The target is an arsenate reductase family protein.

Target sequence: MTPLFLQYPACSTCQKAKKWLIENNIEYTNRLIVEDNPTVEELKAWIPRSGLPIKKFFNTSGLVYKELKLSEKLPSMTEEEQIALLATNGKLVKRPLVVTDSFVLVGFKPDEWEKLK

Starting minibinder sequence: NKLEKEIEKLKEKMKKLALEWAPEELSPEMKEILKKGIKTEEDMDYVMEFIELAAKKKGKEKEYEEFLKEYIKIKMKEIDEEEEEEEEEKKRQ

Predicted structure:
Amino acid sequence: MTPLFLQYPACSTCQKAKKWLIENNIEYTNRLIVEDNPTVEELKAWIPRSGLPIKKFFNTSGLVYKELKLSEKLPSMTEEEQIALLATNGKLVKRPLVVTDSFVLVGFKPDEWEKLK
Amino acid sequence: NKLEKEIEKLKEKMKKLALEWAPEELSPEMKEILKKGIKTEEDMDYVMEFIELAAKKKGKEKEYEEFLKEYIKIKMKEIDEEEEEEEEEKKRQ
Repeated sequence: MTPLFLQYPACSTCQKAKKWLIENNIEYTNRLIVEDNPTVEELKAWIPRSGLPIKKFFNTSGLVYKELKLSEKLPSMTEEEQIALLATNGKLVKRPLVVTDSFVLVGFKPDEWEKLK
Repeated sequence: NKLEKEIEKLKEKMKKLALEWAPEELSPEMKEILKKGIKTEEDMDYVMEFIELAAKKKGKEKEYEEFLKEYIKIKMKEIDEEEEEEEEEKKRQ
């Protein structure tokens, strides 16, 4: 399966990740995470596949996260509610993401991204 | 140096667009960033996110997309320079 690369072009980390993919000749399908945001069904599949807690899928430094005061609200929400919230607005989702059939990478970490080679 | 001047001009334009396109009073976080200056990558990402939202509310999407192309071009130069400096340091060690 060709890796799915979800990114936001204005994001500095996404710019670095895109350059890394190109320099390493990794084919990928591009997806704009804000305009073509993840669905509830996708998040339900991707979160377990990442092996990470759902909190890692939130863009905690982002404008929308801070304006909604989610640092205060998330502890009282169920995982089902958190997934529904993530699916409402792509600006809430941590980026970049890479999705394959076997694993999901959250955020750009070159040592973890070596799996794509 | 030339790239640093380009980045400072970019930051000045970011501040101008944020103020010009703001639909309402700026948030406390945006006010703090503009007061102290746009210094970190996190600052730049936050302000760009704000500018995009403001552009959508003001019907300035075309102008935002033109600025975004310029922004990405300059940011890629910065990334390239950082990588070249890291490679040179490794060779000296």

Nothing here was measured: every structure and every outcome is a computed prediction.

Trial 1 makes E41D+E65K, and the model says the pair leaves binding about as it was. Binder residue 41, though shorter, still rests against the target's Ser12 and forms a salt bridge with its Lys16. Binder residue 65 has no lasting target contact in either form. The starting sequence remains the working design.

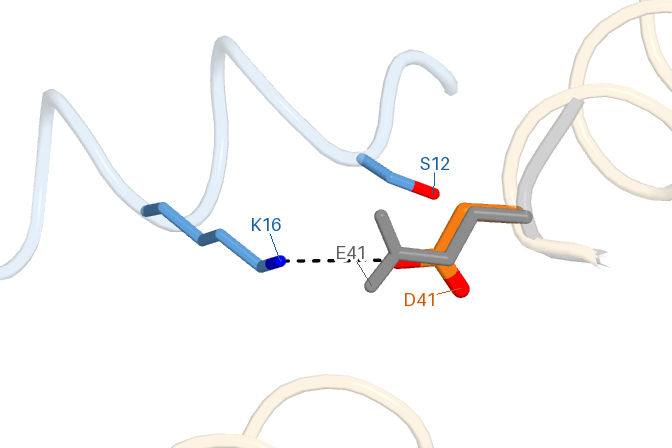
E41D beside target Ser12 and Lys16, with the old side chain gray, the new one orange and target residues blue. The close-ups each come from a single predicted structure, whose polar contacts are dashed; only those that persist from model to model count as bonds in the text.

In trial 2, the D45S variant is predicted to bind far less avidly than the working design. The binder's Asp45 lies against target Cys11 and Ser12, hydrogen bonding to both the backbone and side chain of Ser12. Serine bonds to target Arg95 instead. New hydrogen bonds elsewhere do not compensate, which suggests that this site favors a carboxylate able to accept several bonds at once.

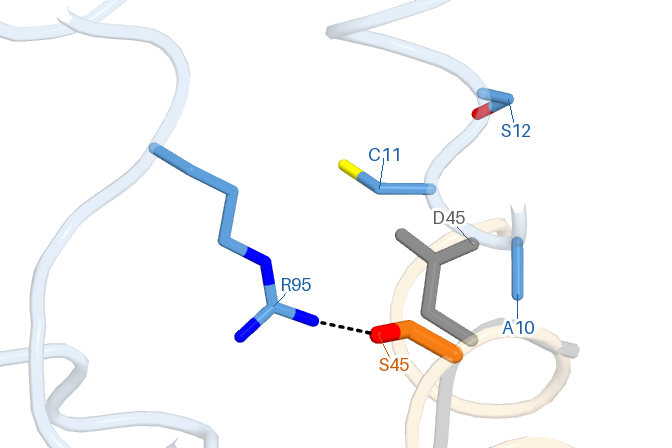
D45S with target Ala10, Cys11, Ser12 and Arg95.

Trial 3 makes E29W+E49Y, and predicted binding is severely impaired. Beforehand, binder Glu29 pairs with target Lys66, while binder Glu49 touches target Leu63 and Lys91 and hydrogen bonds to the Leu63 backbone. The model cannot place the variant reliably, so there are no new contacts to interpret, and neither substitution can be blamed alone.

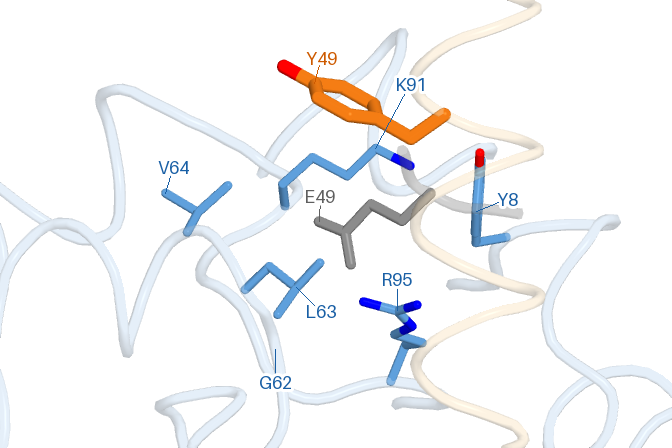
E49Y among target Tyr8, Gly62, Leu63, Val64, Lys91 and Arg95.

With K75T in trial 4, modelled engagement of the target is essentially unchanged. The binder's Lys75 only grazes target Ser12 and Gln15, whereas threonine hydrogen bonds to Gln15. An added bond need not be a net gain, since polar groups give up water to form it. The substitution is not kept.

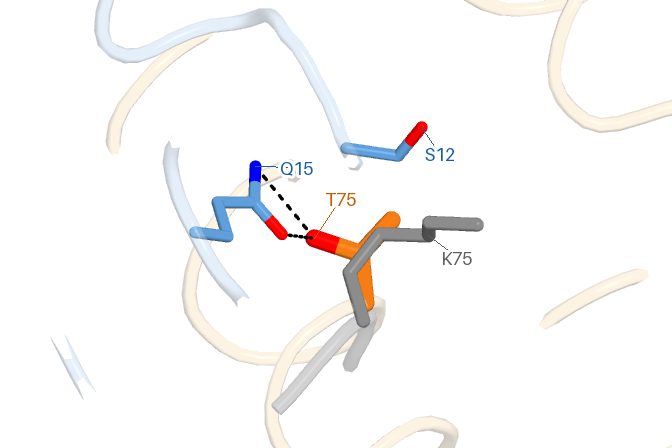
K75T near target Ser12 and Gln15.

Once Y71T+I79W is in place in trial 5, the binder is expected to hold the target much more loosely. Binder position 71 loses its faint contact with target Ala10 and Gln15. Tryptophan at 79 keeps the isoleucine's partners, target Gln15, Lys16 and Lys19, and adds Ser12. Meanwhile, binder Met48 leaves target Ala10 and binder Ile72 leaves target Pro9, so the pair may disturb the fit around that loop.

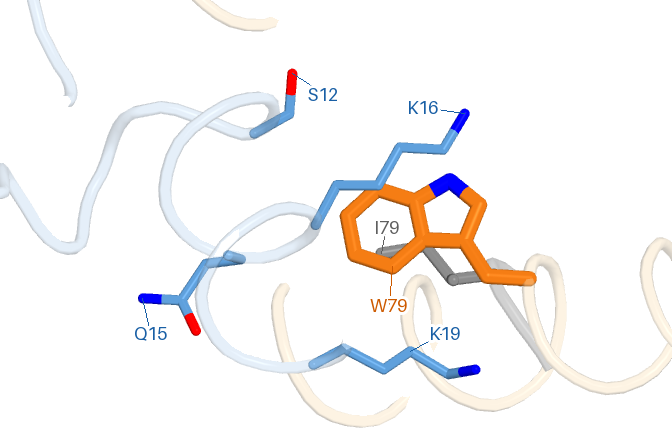
I79W with target Ser12, Gln15, Lys16 and Lys19.

Trial 6 makes E41Y+E83I, which the model says weakens the interface. Both new side chains still touch the target, but the salt bridges from these positions to its Lys16 and Lys19 are gone. Losing them plausibly outweighs any relief from removing binder Glu83's negative charge near target Glu23.

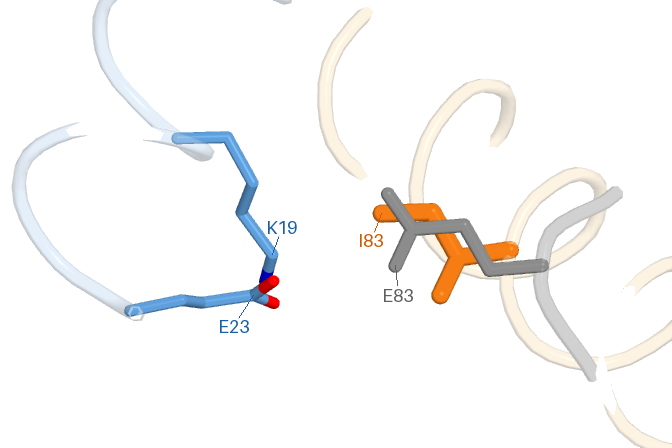
E83I beside target Lys19 and Glu23.

The L68N variant of trial 7 is predicted to bind much less avidly than the working design. Binder Leu68 sits against target Ala10, and with asparagine there the model finds no dependable arrangement of the complex. A polar amide is probably a poor replacement for leucine against an alanine methyl group.

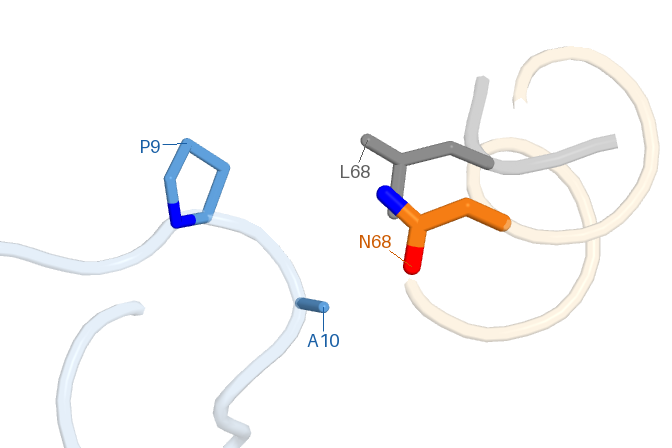
L68N with target Pro9 and Ala10.

Trial 8 makes Y46F, and computed binding is about the same. The binder's tyrosine touches target Gly62 and Leu63, while phenylalanine retains only Leu63. The hydroxyl therefore seems dispensable when a ring still meets the leucine. The working design keeps its tyrosine.

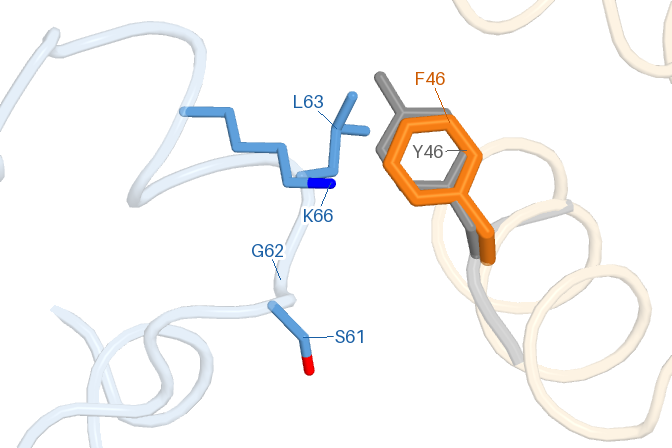
Y46F near target Ser61, Gly62, Leu63 and Lys66.

With K75Y in trial 9, predicted engagement of the target wanes. The ring settles against target Ser12, which the lysine only brushed, but binder Ile79 loses contact with target Gln15 and Lys16. A bulky residue here may make its own contact at the expense of a neighbor one helical turn away.

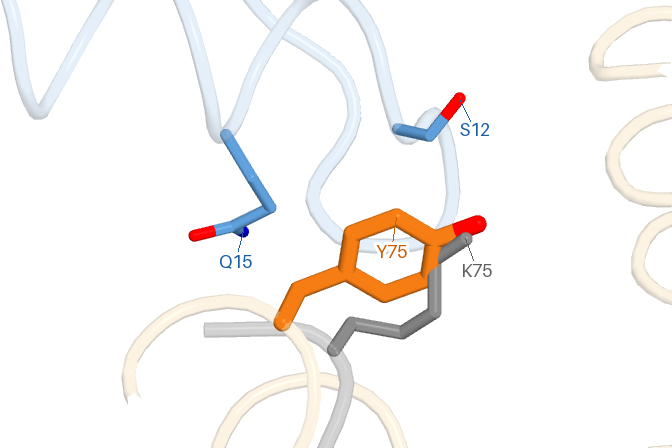
K75Y beside target Ser12 and Gln15.

Once E52H is introduced in trial 10, the binder is predicted to grip the target more tightly. Like the glutamate, histidine lies against target Tyr8 and hydrogen bonds to it, although the salt bridge to target Lys91 is lost. Binder Leu68 also gains contact with target Pro9, and binder Ile72 with target Gln15. A ring that can hydrogen bond may suit the tyrosine better than a carboxylate does. This variant becomes the working design.

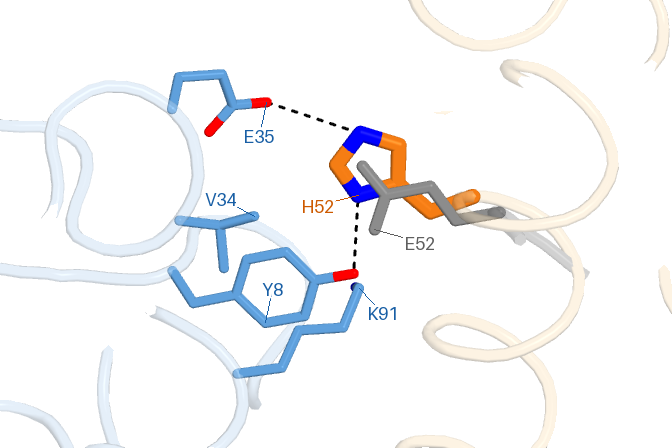
E52H among target Tyr8, Val34, Glu35 and Lys91.

Trial 11 makes K75A+D80H, and the model says this greatly weakens the interface. In the new working design, binder Lys75 touches and hydrogen bonds to target Ser12, and binder Asp80 pairs with target Lys19. Neither replacement keeps a steady hold on the target. The lost polar contacts probably matter, but their shares cannot be separated.

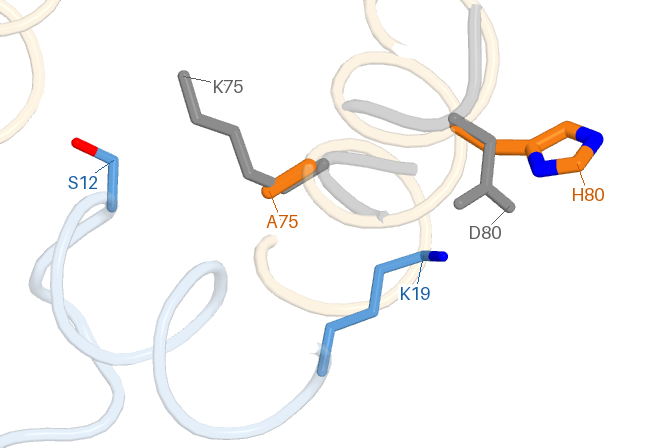
K75A+D80H with target Ser12 and Lys19.

Trial 12 makes K75T, now alongside His52, and the variant is expected to bind about as well as the working design. Binder position 75 exchanges a hydrogen bond with target Ser12 for one with target Gln15, while binder Ile72 loses its contact with that glutamine. The trade appears even and is not carried forward.

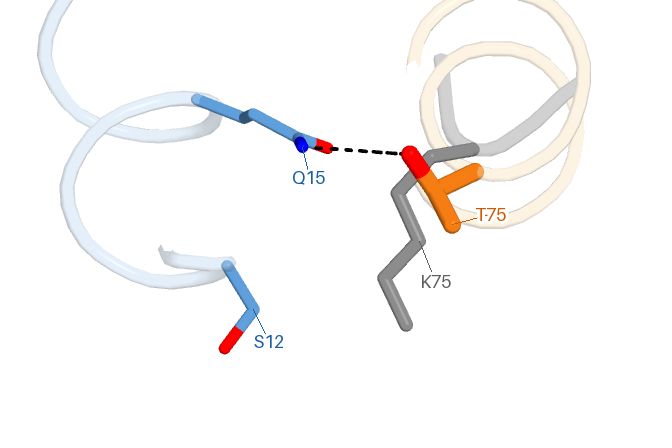
K75T beside target Ser12 and Gln15.

Trial 13 makes K56E+K75T, and predicted binding is improved. Binder Lys56 had no stable partner on the target, but glutamate forms a salt bridge with target Lys91. Threonine again bonds to target Gln15. Because K75T alone was neutral on this same background, the gain probably comes from the charge reversal at 56, alone or in concert with the threonine. Both substitutions enter the working design.

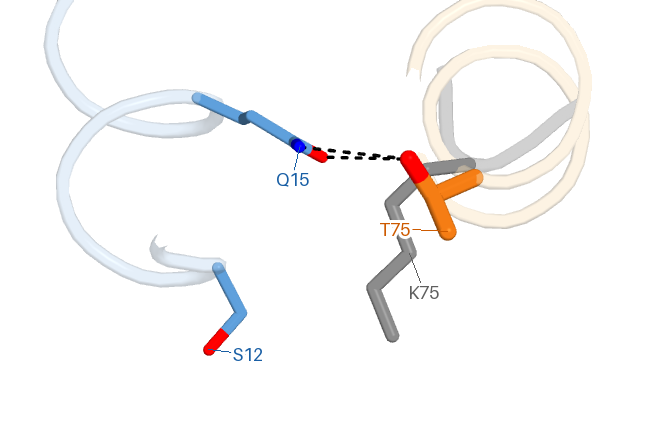
K75T with target Ser12 and Gln15.

With K11N+I72Q in trial 14, computed engagement of the target falls sharply. Binder position 11 makes no lasting target contact before or after. Glutamine at 72 preserves the isoleucine's contact with target Pro9 and adds a hydrogen bond to its backbone. These contacts do not explain the drop, though burying a polar group against proline could be costly.

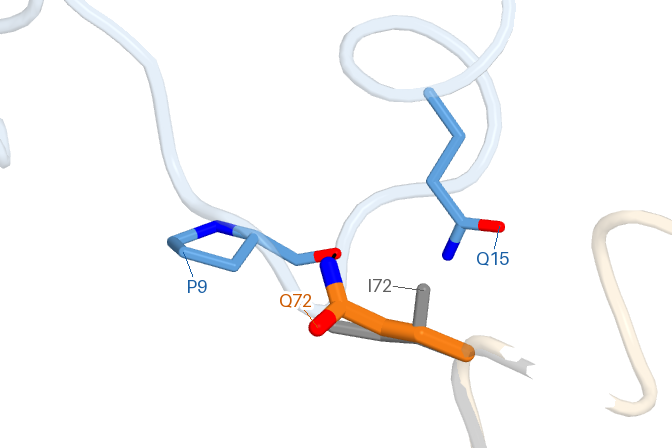
I72Q near target Pro9 and Gln15.

Once D45W+L68I is made in trial 15, the binder is predicted to hold the target far more loosely. Tryptophan touches target Cys11 and still hydrogen bonds to Ser12, but lacks the aspartate's bond to the Ser12 backbone. Isoleucine keeps target Ala10 and loses Pro9. That backbone bond also vanished with D45S, which hints at its importance, although either substitution could be responsible here.

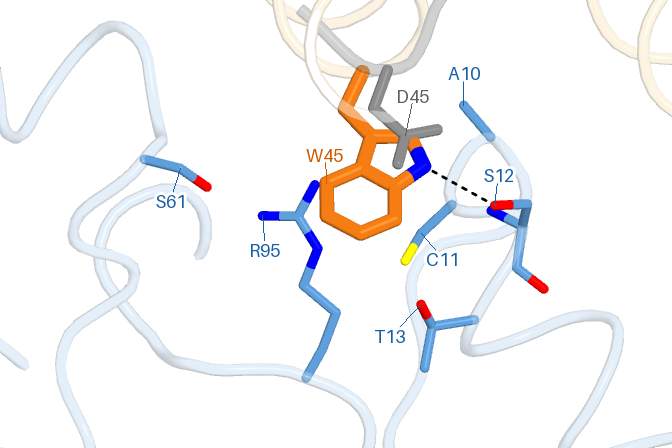
D45W among target Ala10, Cys11, Ser12, Thr13, Ser61 and Arg95.

Trial 16 makes E56F+L68F, which the model says severely weakens the interface. It replaces the acid paired with target Lys91 and the leucine resting on target Pro9 and Ala10, and no trustworthy placement of the binder emerges. Lost charge pairing and crowding at the loop are both possible causes.

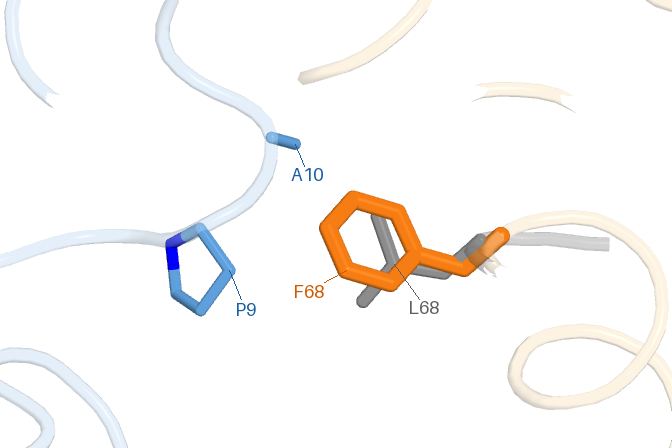
L68F, laid onto the earlier design's pose, with target Pro9 and Ala10.

In trial 17, the E42N+I79S variant is expected to bind less avidly than the working design. Binder residue 42 has no regular target contact in either form. Binder Ile79 lay against target Gln15 and Lys16, whereas serine only skims target Lys19. Binder Leu68 also loses target Pro9. Reduced nonpolar contact is a reasonable explanation, though I79S is not tested alone.

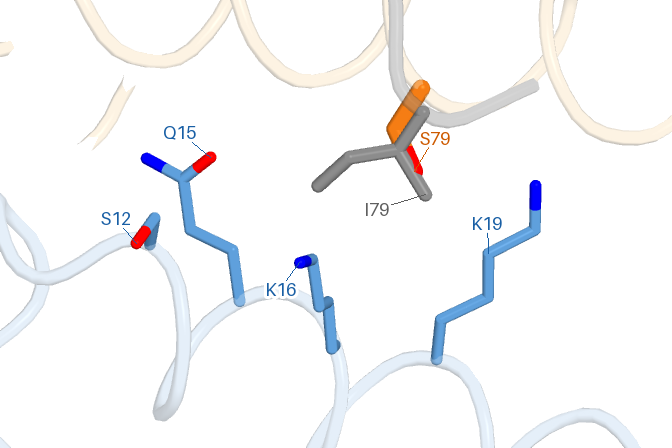
I79S with target Ser12, Gln15, Lys16 and Lys19.

Trial 18 makes E49R+L68M, and modelled binding is greatly impaired. Binder Glu49 had fitted against target Gly62 and Leu63, bonding to the latter's backbone, and binder Leu68 had covered target Pro9 and Ala10. The variant's position on the target is too uncertain to read. Arginine might be repelled by target Lys91 and Arg95, but the change at 68 may contribute too.

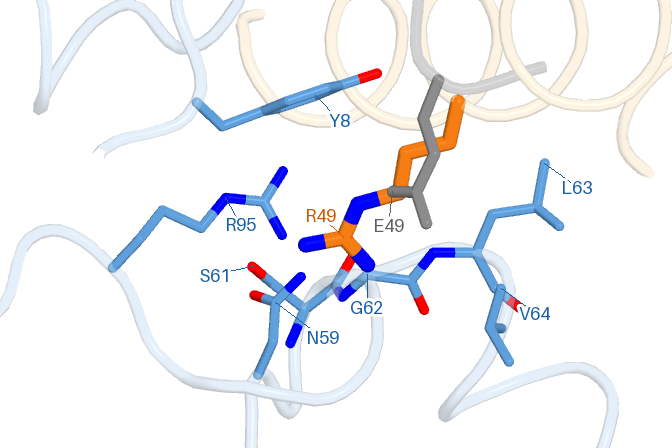
E49R, laid onto the earlier design's pose, with target Tyr8, Asn59, Gly62, Leu63 and Arg95.

With H52L in trial 19, predicted engagement of the target drops steeply. Leucine touches target Tyr8 and Lys91 as histidine did, but its side chain cannot hydrogen bond. Binder Tyr64 picks up a bond to target Tyr8, and binder Leu68 loses target Pro9. Since glutamate and histidine both bond to the tyrosine, filling the space at 52 appears not to be enough.

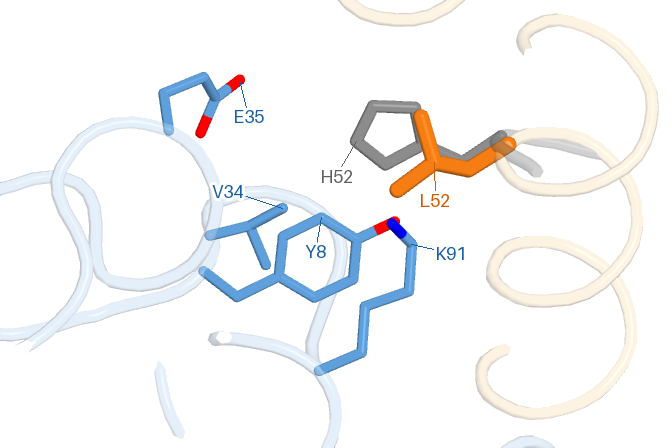
H52L among target Tyr8, Val34, Glu35 and Lys91.

The best design overall carries E52H+K56E+K75T. It is predicted to bind better than the start, and its interface is modelled with confidence.

Final sequence: NKLEKEIEKLKEKMKKLALEWAPEELSPEMKEILKKGIKTEEDMDYVMEFIHLAAEKKGKEKEYEEFLKEYIKITMKEIDEEEEEEEEEKKRQ

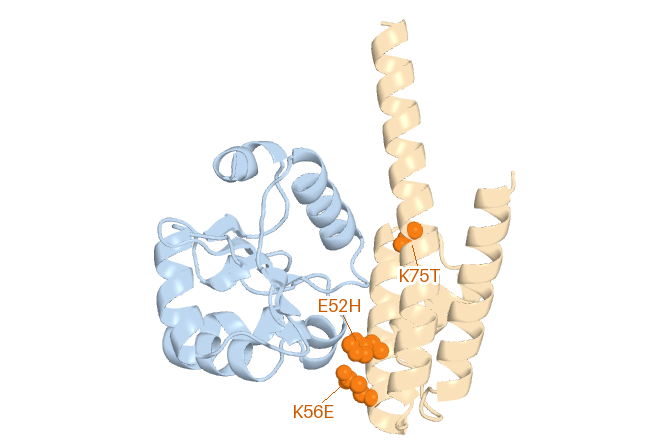
The whole final complex, with the target pale blue, the binder pale orange and the side chains of E52H+K56E+K75T as orange spheres.

The predictions favor a binder that meets this target's loops with well-placed hydrogen bonds from its third helix. Aspartate at 45 serves target Ser12, and histidine at 52 serves target Tyr8, both supported by single substitutions. Glutamate at 49 bonds to the backbone of target Leu63, though it was only changed in pairs.

Around these, the model favors nonpolar contact: binder Leu68, Ile72 and Met48 over the target's Pro9 and Ala10, tyrosine or phenylalanine at 46 against target Leu63, and isoleucine at 79 along target Gln15 and Lys16. It also favors binder acids facing the target's lysines, with 56 at Lys91, 41 at Lys16, 80 and 83 at Lys19, and 29 at Lys66, although none of these is tested in isolation. Binder position 75 accepts lysine or threonine.

The predictions argue against serine at 45, leucine at 52, asparagine at 68 and tyrosine at 75. More tentatively, they discourage replacing the acids that face lysines with nonpolar residues, or changing the shape or polarity of 68, 72 and 79. A new contact is best weighed against those it displaces.